# Mutating a minibinder against a Bacteroidota methyltransferase

The target methyltransferase: MRTAIKNIVGFTYKPFLEKYLSKKRIYTYQNIKLQIPPEVFHPGFFTSTQLLLQYVQKLNLRGKNFLELGAGNGLISIYSAKQEAKVTASDINPIAIDFLKINSLENKTRINIILSDLFENIPLQAFDIIAVNPPYYKKDPQSPLDHAWYCGENGDFFFDLFRQLPRYIHTDSEVYMVLCDGCDLEMIEKAAGQSGFKLICVQIKQSLIEKNFIYKIEKR

The starting 94-residue binder: SDKLDEDDKIQVKFILDVYYEVFFDDGGFGSSSFSSFGFLSSSAKSSLKSAFDKIKDEIQEVLDKNSEGAREKVRILLLKLALMFAFAMAAAKQ

The predicted pose of the binder on its target:
């Protein structure tokens, strides 16, 4: 009953959310003001992104080398920089890079901002903390499977992430990734295992319309 | 607990704003809110707005009391909104 209600609400609400997000938005969260164009607006911004932020808020950030992969509008990176982390933020989308710069400046933060597909353009460096919110595809196939597997069906993102990750961590690094319900966790665990990693669920949040998980990525 | 936390309250208010702006905001959000979803008669739009306002008021009462079971009550009310707007979209396309 509760799962069926959640799925119906999520499925029927999504087209309205997409229409709403088709415009540039100004959003404020915990005194962080963000300009968010439609090309950068992550559909999980009000669920998975905020859960990941809330988990990051529990961490000791001061003086840490912090990396956000797929930073988008910069919410988590800007928060972390305000907590005196040494922040690197990357995104594959050049529009996201432009707005990351605007938002960082408007919130009076200094962030090392890099246009990169995962780690490809990130100079070799061990980071103390890495945060990942995997991208939701903007383009919807018309099948119900879109919600369950789209971010993980091919596995290429996750295989590339785990393959590149070892060169950017040290023994004490903490790596966190947020996933929604419907992700193919078995495939993601396989991708992690191939590069010598395991996934540990450290937090679950059931929102009104979806369920999200924070996973810690650790060497086996 | 099945009470609403602050994130739940923020999410509910955002969902209500999305429905309002997409369906009813003719001049504030976008210039094309009704035309984006096809044609509805003036009386159908008025009935839809009245139903939305009633459900919004019920949700606000649940948010204010925030008694045990509040999360499930809000989910049921959000289901009513989702179905109401899904039927309105289907009617507007035909």
């Amino acid at each position: 009953m509760r799962t069926a209600i959640k799925n119906i609400v999520g499925f029927t609400y999504k087209p309205f959310l997409e229409k709403y997000l088709s415009k540039k938005r100004i959003y404020t969260y915990q005194n962080i003001k963000l300009q968010i164009p439609p090309e950068v607006f992550h559909p999980g911004f009000f669920t998975s992104t905020q859960l990941l932020l809330q988990y990051v808020q529990k961490l000791n950030l001061r003086g840490k080398n912090f990396l956000e992969l797929g930073a988008g509008n910069g919410l988590i990176s800007i928060y972390s920089a305000k907590q005196e982390a040494k922040v690197t933020a990357s995104d594959i989308n050049p529009i996201a890079i432009d707005f990351l710069k605007i938002n960082s400046l408007e919130n009076k933060t200094r962030i090392n901002i890099i246009l990169s597909d995962l780690f490809e353009n990130i100079p070799l460096q061990a980071f103390d903390i890495i945060a990942v919110n995997p991208p939701y595809y903007k383009k919807d196939p018309q099948s119900p499977l879109d919600h369950a597997w789209y971010c993980g069906e091919n596995g290429d993102f996750f295989f590339d992430l785990f393959r590149q990750l070892p060169r950017y961590i040290h023994t004490d690094s903490e790596v966190y990734m947020v996933l929604c319900d419907g992700c193919d966790l078995e495939m993601i665990e396989k991708a992690a295992g191939q590069s010598g990693f395991k996934l540990i669920c450290v937090q679950i949040k059931q929102s009104l319309i979806e369920k999200n998980f924070i996973y810690k990525i650790e060497k086996r | 607990s099945d009470k609403l936390d602050e994130d739940d309250k923020i999410q509910v208010k955002f969902i209500l704003d999305v429905y309002y702006e997409v369906f009813f905001d003719d001049g504030g959000f976008g210039s094309s809110s009704f035309s984006s979803f096809g044609f509805l008669s003036s009386s159908a739009k008025s009935s839809l707005k009245s139903a939305f306002d009633k459900i919004k008021d019920e949700i606000q009462e649940v948010l204010d009391k925030n008694s045990e079971g509040a999360r499930e009550k809000v989910r049921i009310l959000l289901l009513k909104l989702a179905l109401m707007f899904a039927f309105a979209m289907a009617a507007a396309k035909q």

The site centers on a largely hydrophobic helical face of the target, including Ile5, Thr12, Tyr13, Phe16, Leu17 and Tyr20. Nearby lie Phe46 and a strand-and-loop segment running from Lys205 to Ile209. The binder approaches mainly through its helices 1 and 4, and all mutations are in the binder. Every structure and binding outcome here comes from a prediction model, not from measurement.

## 1. Position 8

Asp8→Gln leaves the binder about as likely to bind, by the model. In helix 1, Asp8 rests against target Leu208, while glutamine hydrogen-bonds to the target's Gln206 backbone. Binder Arg71 loses its bond to that backbone, so the changes may cancel. The starting design remains the running best.

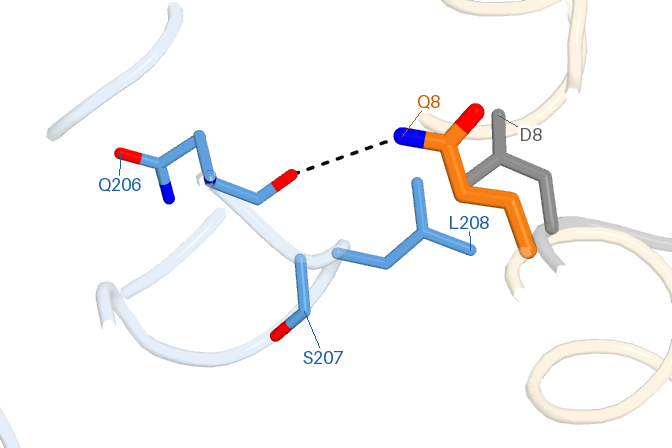
Asp8→Gln near target Gln206 and Leu208, with the old side chain gray, the new one orange and target residues blue. Only one of the repeated predictions is pictured each time, with dashes for its possible hydrogen bonds; the text follows the consensus of the predictions, so the two can differ.

## 2. Positions 7, 19 and 29

Together, Asp7→Glu, Tyr19→His and Phe29→Leu are strongly disfavored by the calculation. Originally Asp7 hydrogen-bonds to target Gln54, Tyr19 meets target Tyr13 and Phe16, and loop residue Phe29 touches target Tyr20 and Lys23. The model cannot place the variant reliably, so no single mutation can be blamed. All are dropped.

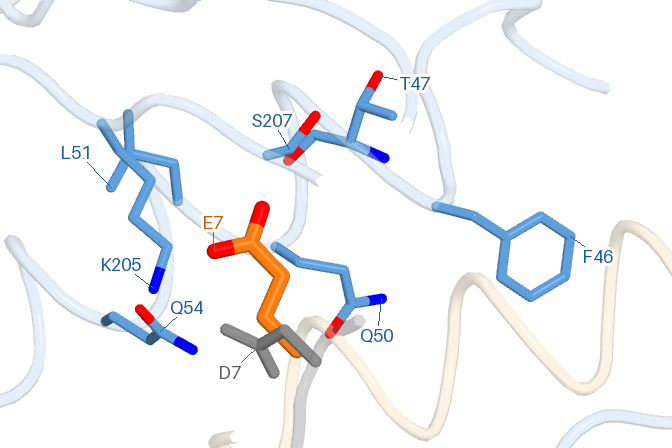
Asp7→Glu near target Gln54 and Lys205.

## 3. Position 82

Ala82→Val makes no real difference to the prediction and is not kept. Both side chains reach target Thr12 from helix 4, suggesting room for a slightly larger group but no reward for it.

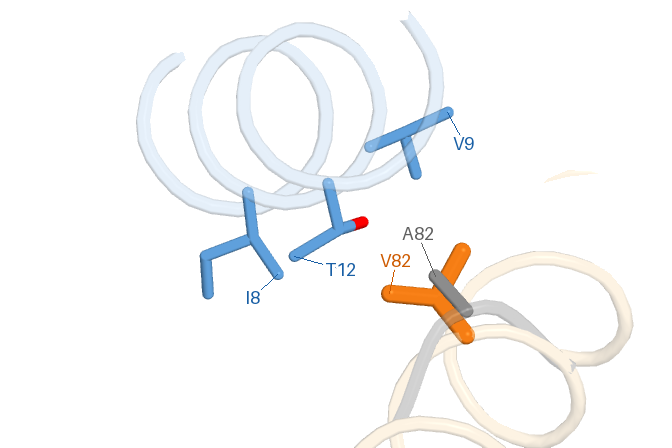
Ala82→Val beside target Ile8, Val9 and Thr12.

## 4. Position 14

The calculation is indifferent to Phe14→Ile. The helix 1 ring touches target Leu17, Tyr20 and Phe46, whereas isoleucine retains only Phe46. That wider aromatic reach appears dispensable, though Phe14 stays.

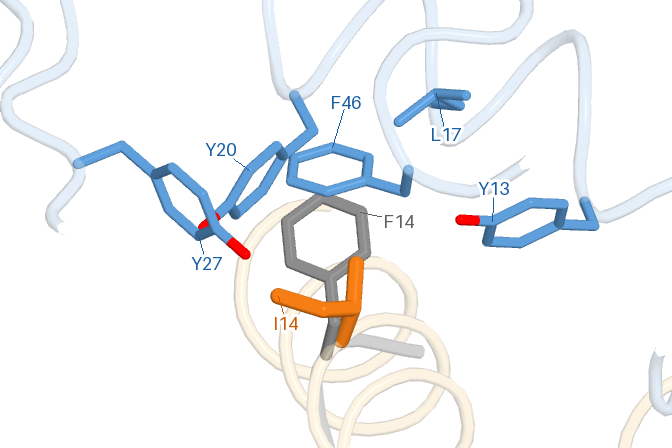
Phe14→Ile among target Leu17, Tyr20 and Phe46.

## 5. Position 35

Ser35→Val is more likely to bind, by the model, and becomes the running best. Serine in helix 2 has no consistent partner, but valine settles against target Phe16, plausibly covering more of that hydrophobic ring. Binder Gln11 and Tyr19 also gain hydrogen bonds to target Ser207 and Thr12, respectively.

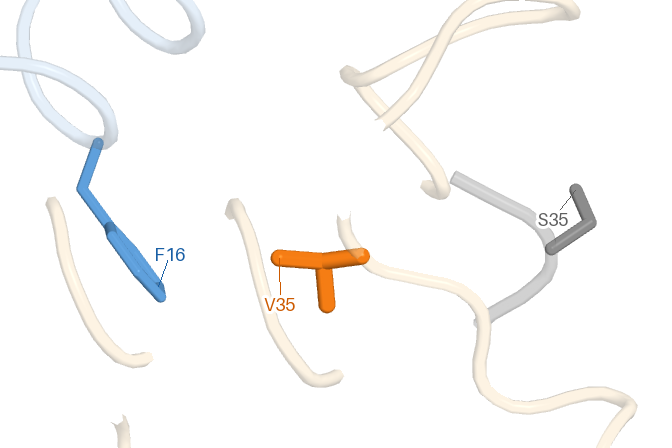
Ser35→Val beside target Phe16, with the old binder laid onto the new pose.

## 6. Positions 5, 11 and 78

The combination of Asp5→Glu, Gln11→Ser and Leu78→Ile is disfavored and discarded. Glu5 preserves the salt bridge to target Lys205, and Ile78 adds contact with target Val9 and Leu208. Serine, however, loses Gln11's hydrogen bonds to target Ser207 and the Leu208 backbone, merely grazing Phe46. That loss is the likeliest cause, though it is not isolated.

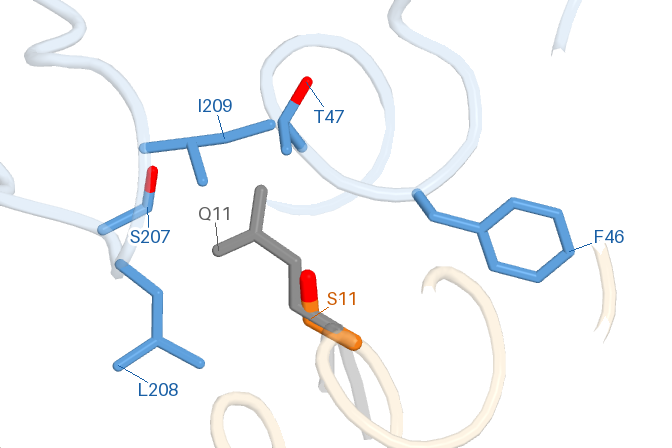
Gln11→Ser near target Phe46, Ser207 and Leu208.

## 7. Position 79

The calculation favors Leu79→Ile, giving a new running best. Leucine in helix 4 touches target Ile5 and Ile8, isoleucine only Ile5, and hydrogen bonds disappear elsewhere. The contacts do not explain this gain.

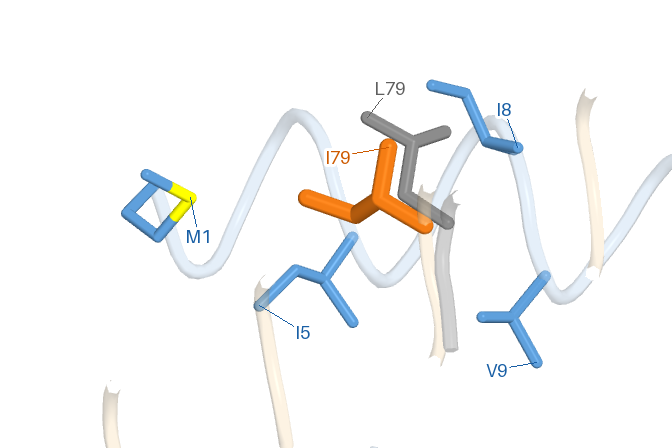
Leu79→Ile beside target Ile5 and Ile8.

## 8. Positions 36, 46 and 75

With Ser36→Gly, Ser46→Lys and Arg75→Gln, binding is about as likely as before, by the model. Binder positions 36 and 46 have no lasting target contact either way. In helix 4, Gln75 keeps arginine's contact with target Ile5 and adds a hydrogen bond to the Leu208 backbone, without net benefit. The running best stands.

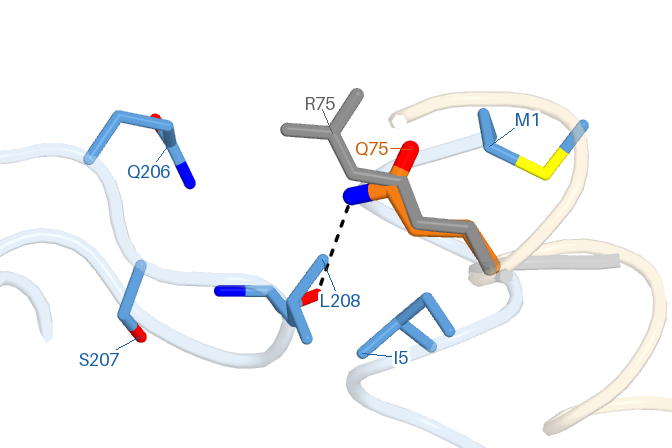
Arg75→Gln near target Ile5 and Leu208.

## 9. Position 12

Val12→Ala is neither favored nor disfavored, and is set aside. Shortening this helix 1 side chain nearly removes its contact with target Leu208. Binder Gln11 shifts its packing from target Ile209 to Leu208, perhaps compensating.

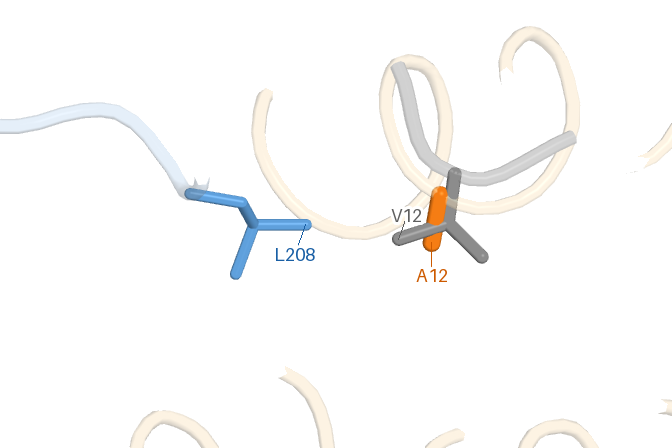
Val12→Ala beside target Leu208.

## 10. Positions 23, 33 and 75

Phe23→Gln, Ser33→Asp and Arg75→Tyr make the binder far less likely to bind, by the model, and are dropped. Gln23 still meets target Phe16, loop position 33 still only brushes target Lys19, and Tyr75 touches target Arg2 as well as Ile5. Binder Val74 and Ala82 lose their hold on target Leu208 and Thr12. Helix 4 may sit less well, but these modest shifts hardly explain so large a fall.

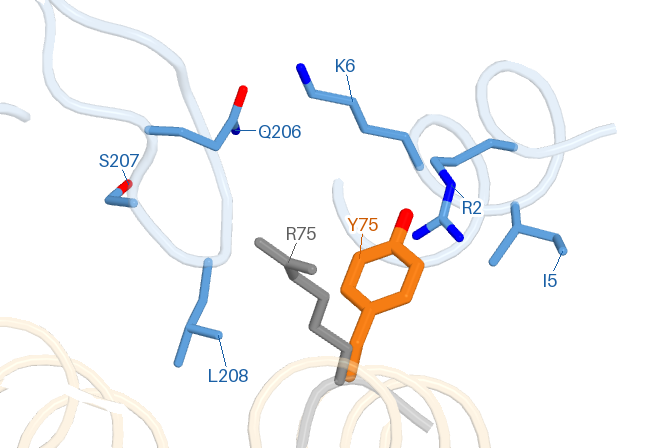
Arg75→Tyr near target Arg2, Ile5 and Leu208.

## 11. Position 7

Asp7→Gln is disfavored by the calculation, so aspartate stays. At this stage Asp7, in helix 1, hydrogen-bonds to target Gln54 and forms a salt bridge with Lys205. Glutamine turns instead to target Gln50 and the Thr47 backbone. Giving up the original partners may be the cost, even though binder Asp8 takes over the salt bridge.

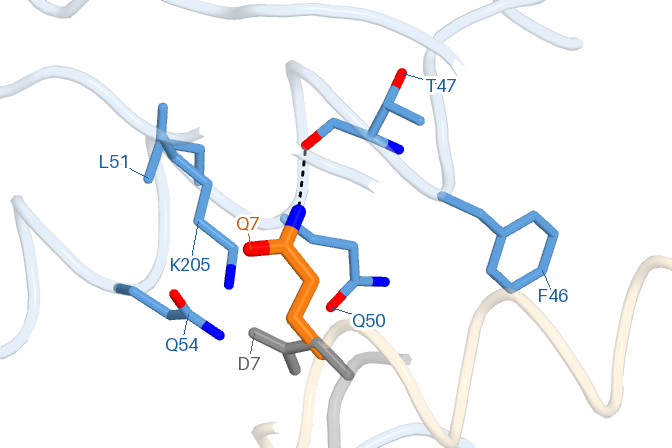
Asp7→Gln among target Thr47, Gln50, Gln54 and Lys205.

## 12. Positions 4, 7 and 23

Leu4→Ala, Asp7→Ser and Phe23→Ala leave the prediction essentially level and are not adopted. Position 4 loses a faint touch on target Leu208, and position 23 almost lets go of target Phe16. Ser7 hydrogen-bonds to target Lys205, suggesting that a short polar residue can serve there without a charge.

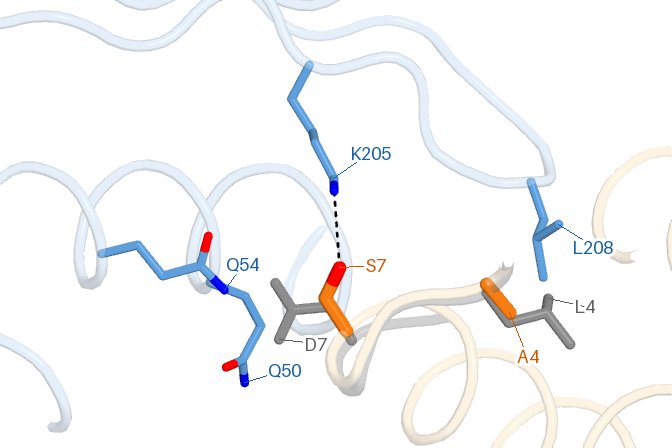
Asp7→Ser and Leu4→Ala near target Gln54, Lys205 and Leu208.

## 13. Positions 12, 75 and 82

Val12→Ala, Arg75→Gln and Ala82→Ser together are more likely to bind, by the model, and all enter the running best. Ala12 withdraws from target Leu208, Gln75 bonds to that residue's backbone, and Ser82 keeps alanine's contacts with target Ile8 and Thr12. Binder Tyr19 gains a hydrogen bond to the target's Tyr13 backbone. The first two mutations appeared in neutral variants, so the gain could come from Ser82 or from the combination.

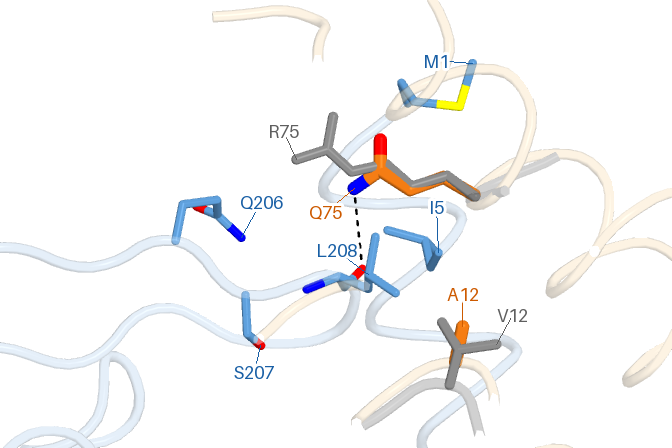
Arg75→Gln and Val12→Ala near target Ile5 and Leu208.

## 14. Positions 34, 39 and 71

The calculation shows no preference for Phe34→Val, Phe39→Asp and Arg71→Phe, which are left out. Loop position 34 moves from target Phe16 to Pro15, and position 39 stays clear of the target. Phe71 gives up arginine's hydrogen bonds to the target's Gln206 and Ser207 backbone but lies along Gln206 to Leu208, possibly an even trade.

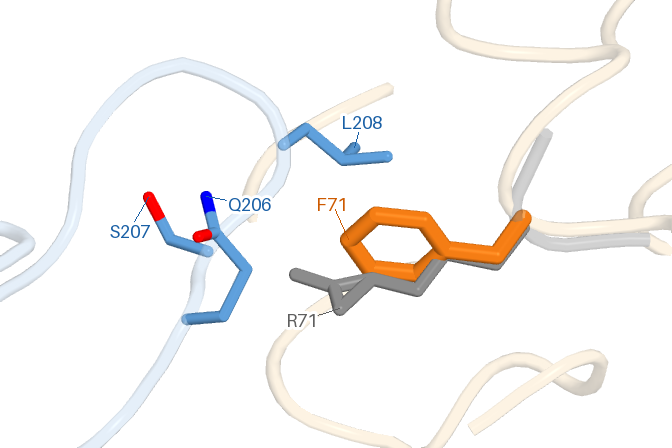
Arg71→Phe along target Gln206, Ser207 and Leu208.

## 15. Positions 18, 19 and 71

Val18→Tyr, Tyr19→Val and Arg71→Asn are heavily disfavored and discarded. Beforehand, binder Val18 and Tyr19 cover the target helix around Tyr13 and Phe16, and Arg71 bonds to the target backbone at Gln206 and Ser207. No dependable binding arrangement emerges afterward. Exchanging small and large side chains may spoil the fit, but the mutations cannot be separated.

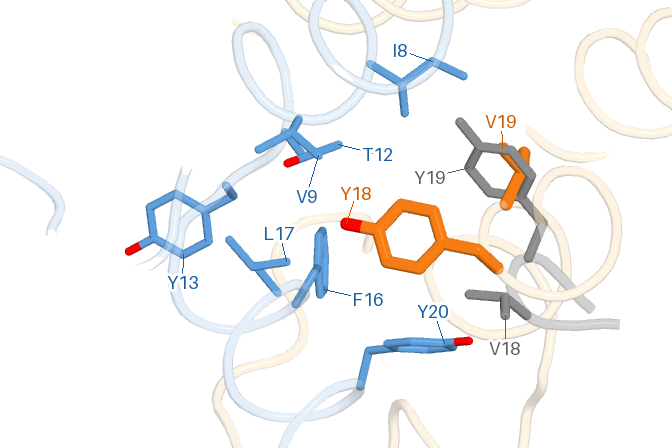
Val18→Tyr and Tyr19→Val facing target Tyr13, Phe16, Leu17 and Tyr20.

## 16. Position 76

Ile76→Lys leaves the modelled likelihood of binding unchanged and is not retained. Either residue touches target Met1 from helix 4, and lysine's long carbon chain probably suffices at this edge.

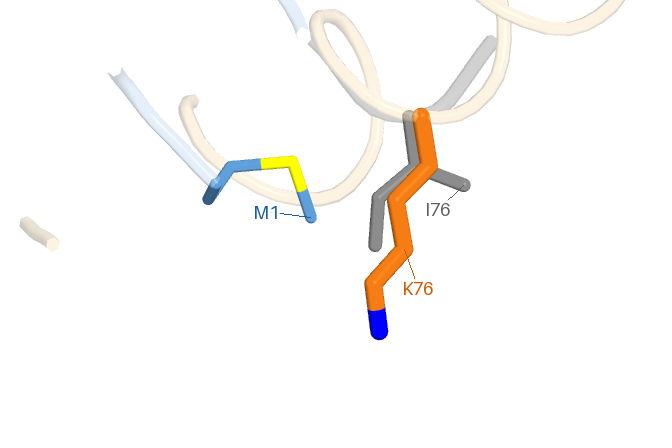
Ile76→Lys beside target Met1.

## 17. Position 18

By the model, Val18→Asn is much less likely to bind, so valine stays. From helix 1, it nestles among target Tyr13, Phe16, Leu17 and Tyr20, while asparagine reaches only Phe16 and Tyr20. A polar amide probably fits poorly in this hydrophobic cluster, where it sheds water without gaining a hydrogen bond to the target.

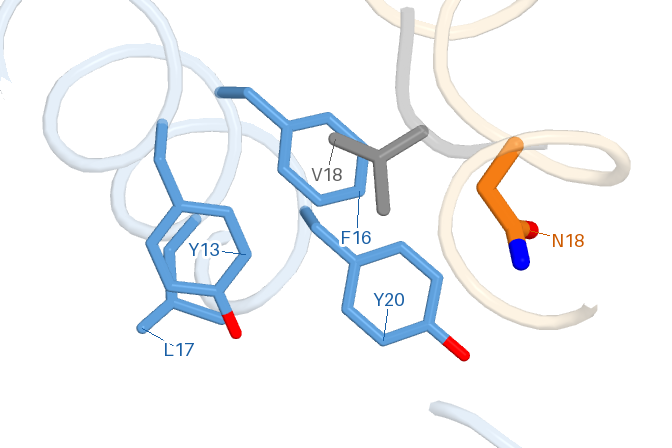
Val18→Asn among target Tyr13, Phe16, Leu17 and Tyr20.

## 18. Position 11

The calculation disfavors Gln11→Leu, and glutamine is retained. Leucine touches target Thr47 and Ile209 but cannot reproduce the hydrogen bonds to Ser207 and the Leu208 backbone. Serine lost those bonds too, which suggests that this position needs both reach and polarity.

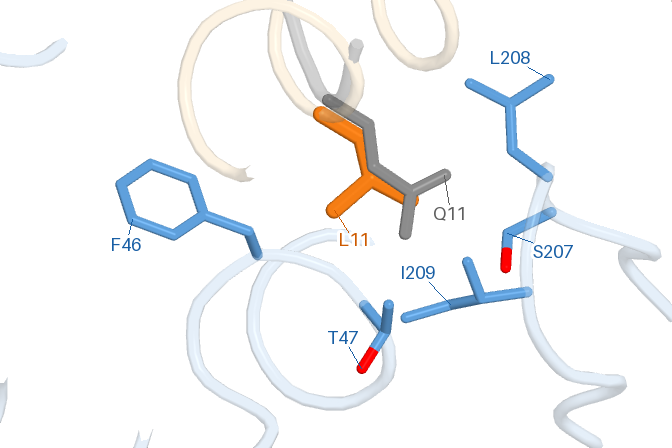
Gln11→Leu near target Thr47, Ser207, Leu208 and Ile209.

## The resulting design

The overall best is variant 13: SDKLDEDDKIQAKFILDVYYEVFFDDGGFGSSSFVSFGFLSSSAKSSLKSAFDKIKDEIQEVLDKNSEGAREKVQILLIKLSLMFAFAMAAAKQ

It carries Val12→Ala, Ser35→Val, Arg75→Gln, Leu79→Ile and Ala82→Ser. By the model it is far more likely to bind than the start, with a confidently predicted interface.

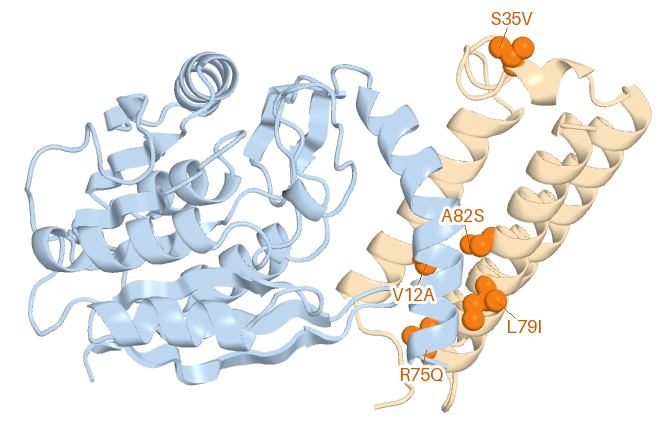
The final complex, with the target pale blue, the binder pale orange and side chains that differ from the start as orange spheres.

## What this target wants

The predictions favor hydrophobic cover over target Tyr13, Phe16, Leu17 and Tyr20, centered on a compact binder Val18 with Tyr19 beside it. Valine is preferred to serine at binder position 35, although its Phe16 contact does not persist in the final model. Near target Ile5, Ile79 is favored over leucine.

Along the target's Lys205 to Leu208 segment, the predictions favor polar partners: Gln11 for hydrogen bonding and a short residue such as Asp7 near Lys205. Gln75 and Ser82 are favored only as part of a set with Ala12. Binder positions 8, 14 and 76 tolerate the substitutions tried.

The clearest things to avoid are asparagine at 18, leucine at 11 and glutamine at 7. Replacing Tyr19 also looks risky, though it was only ever changed alongside other residues.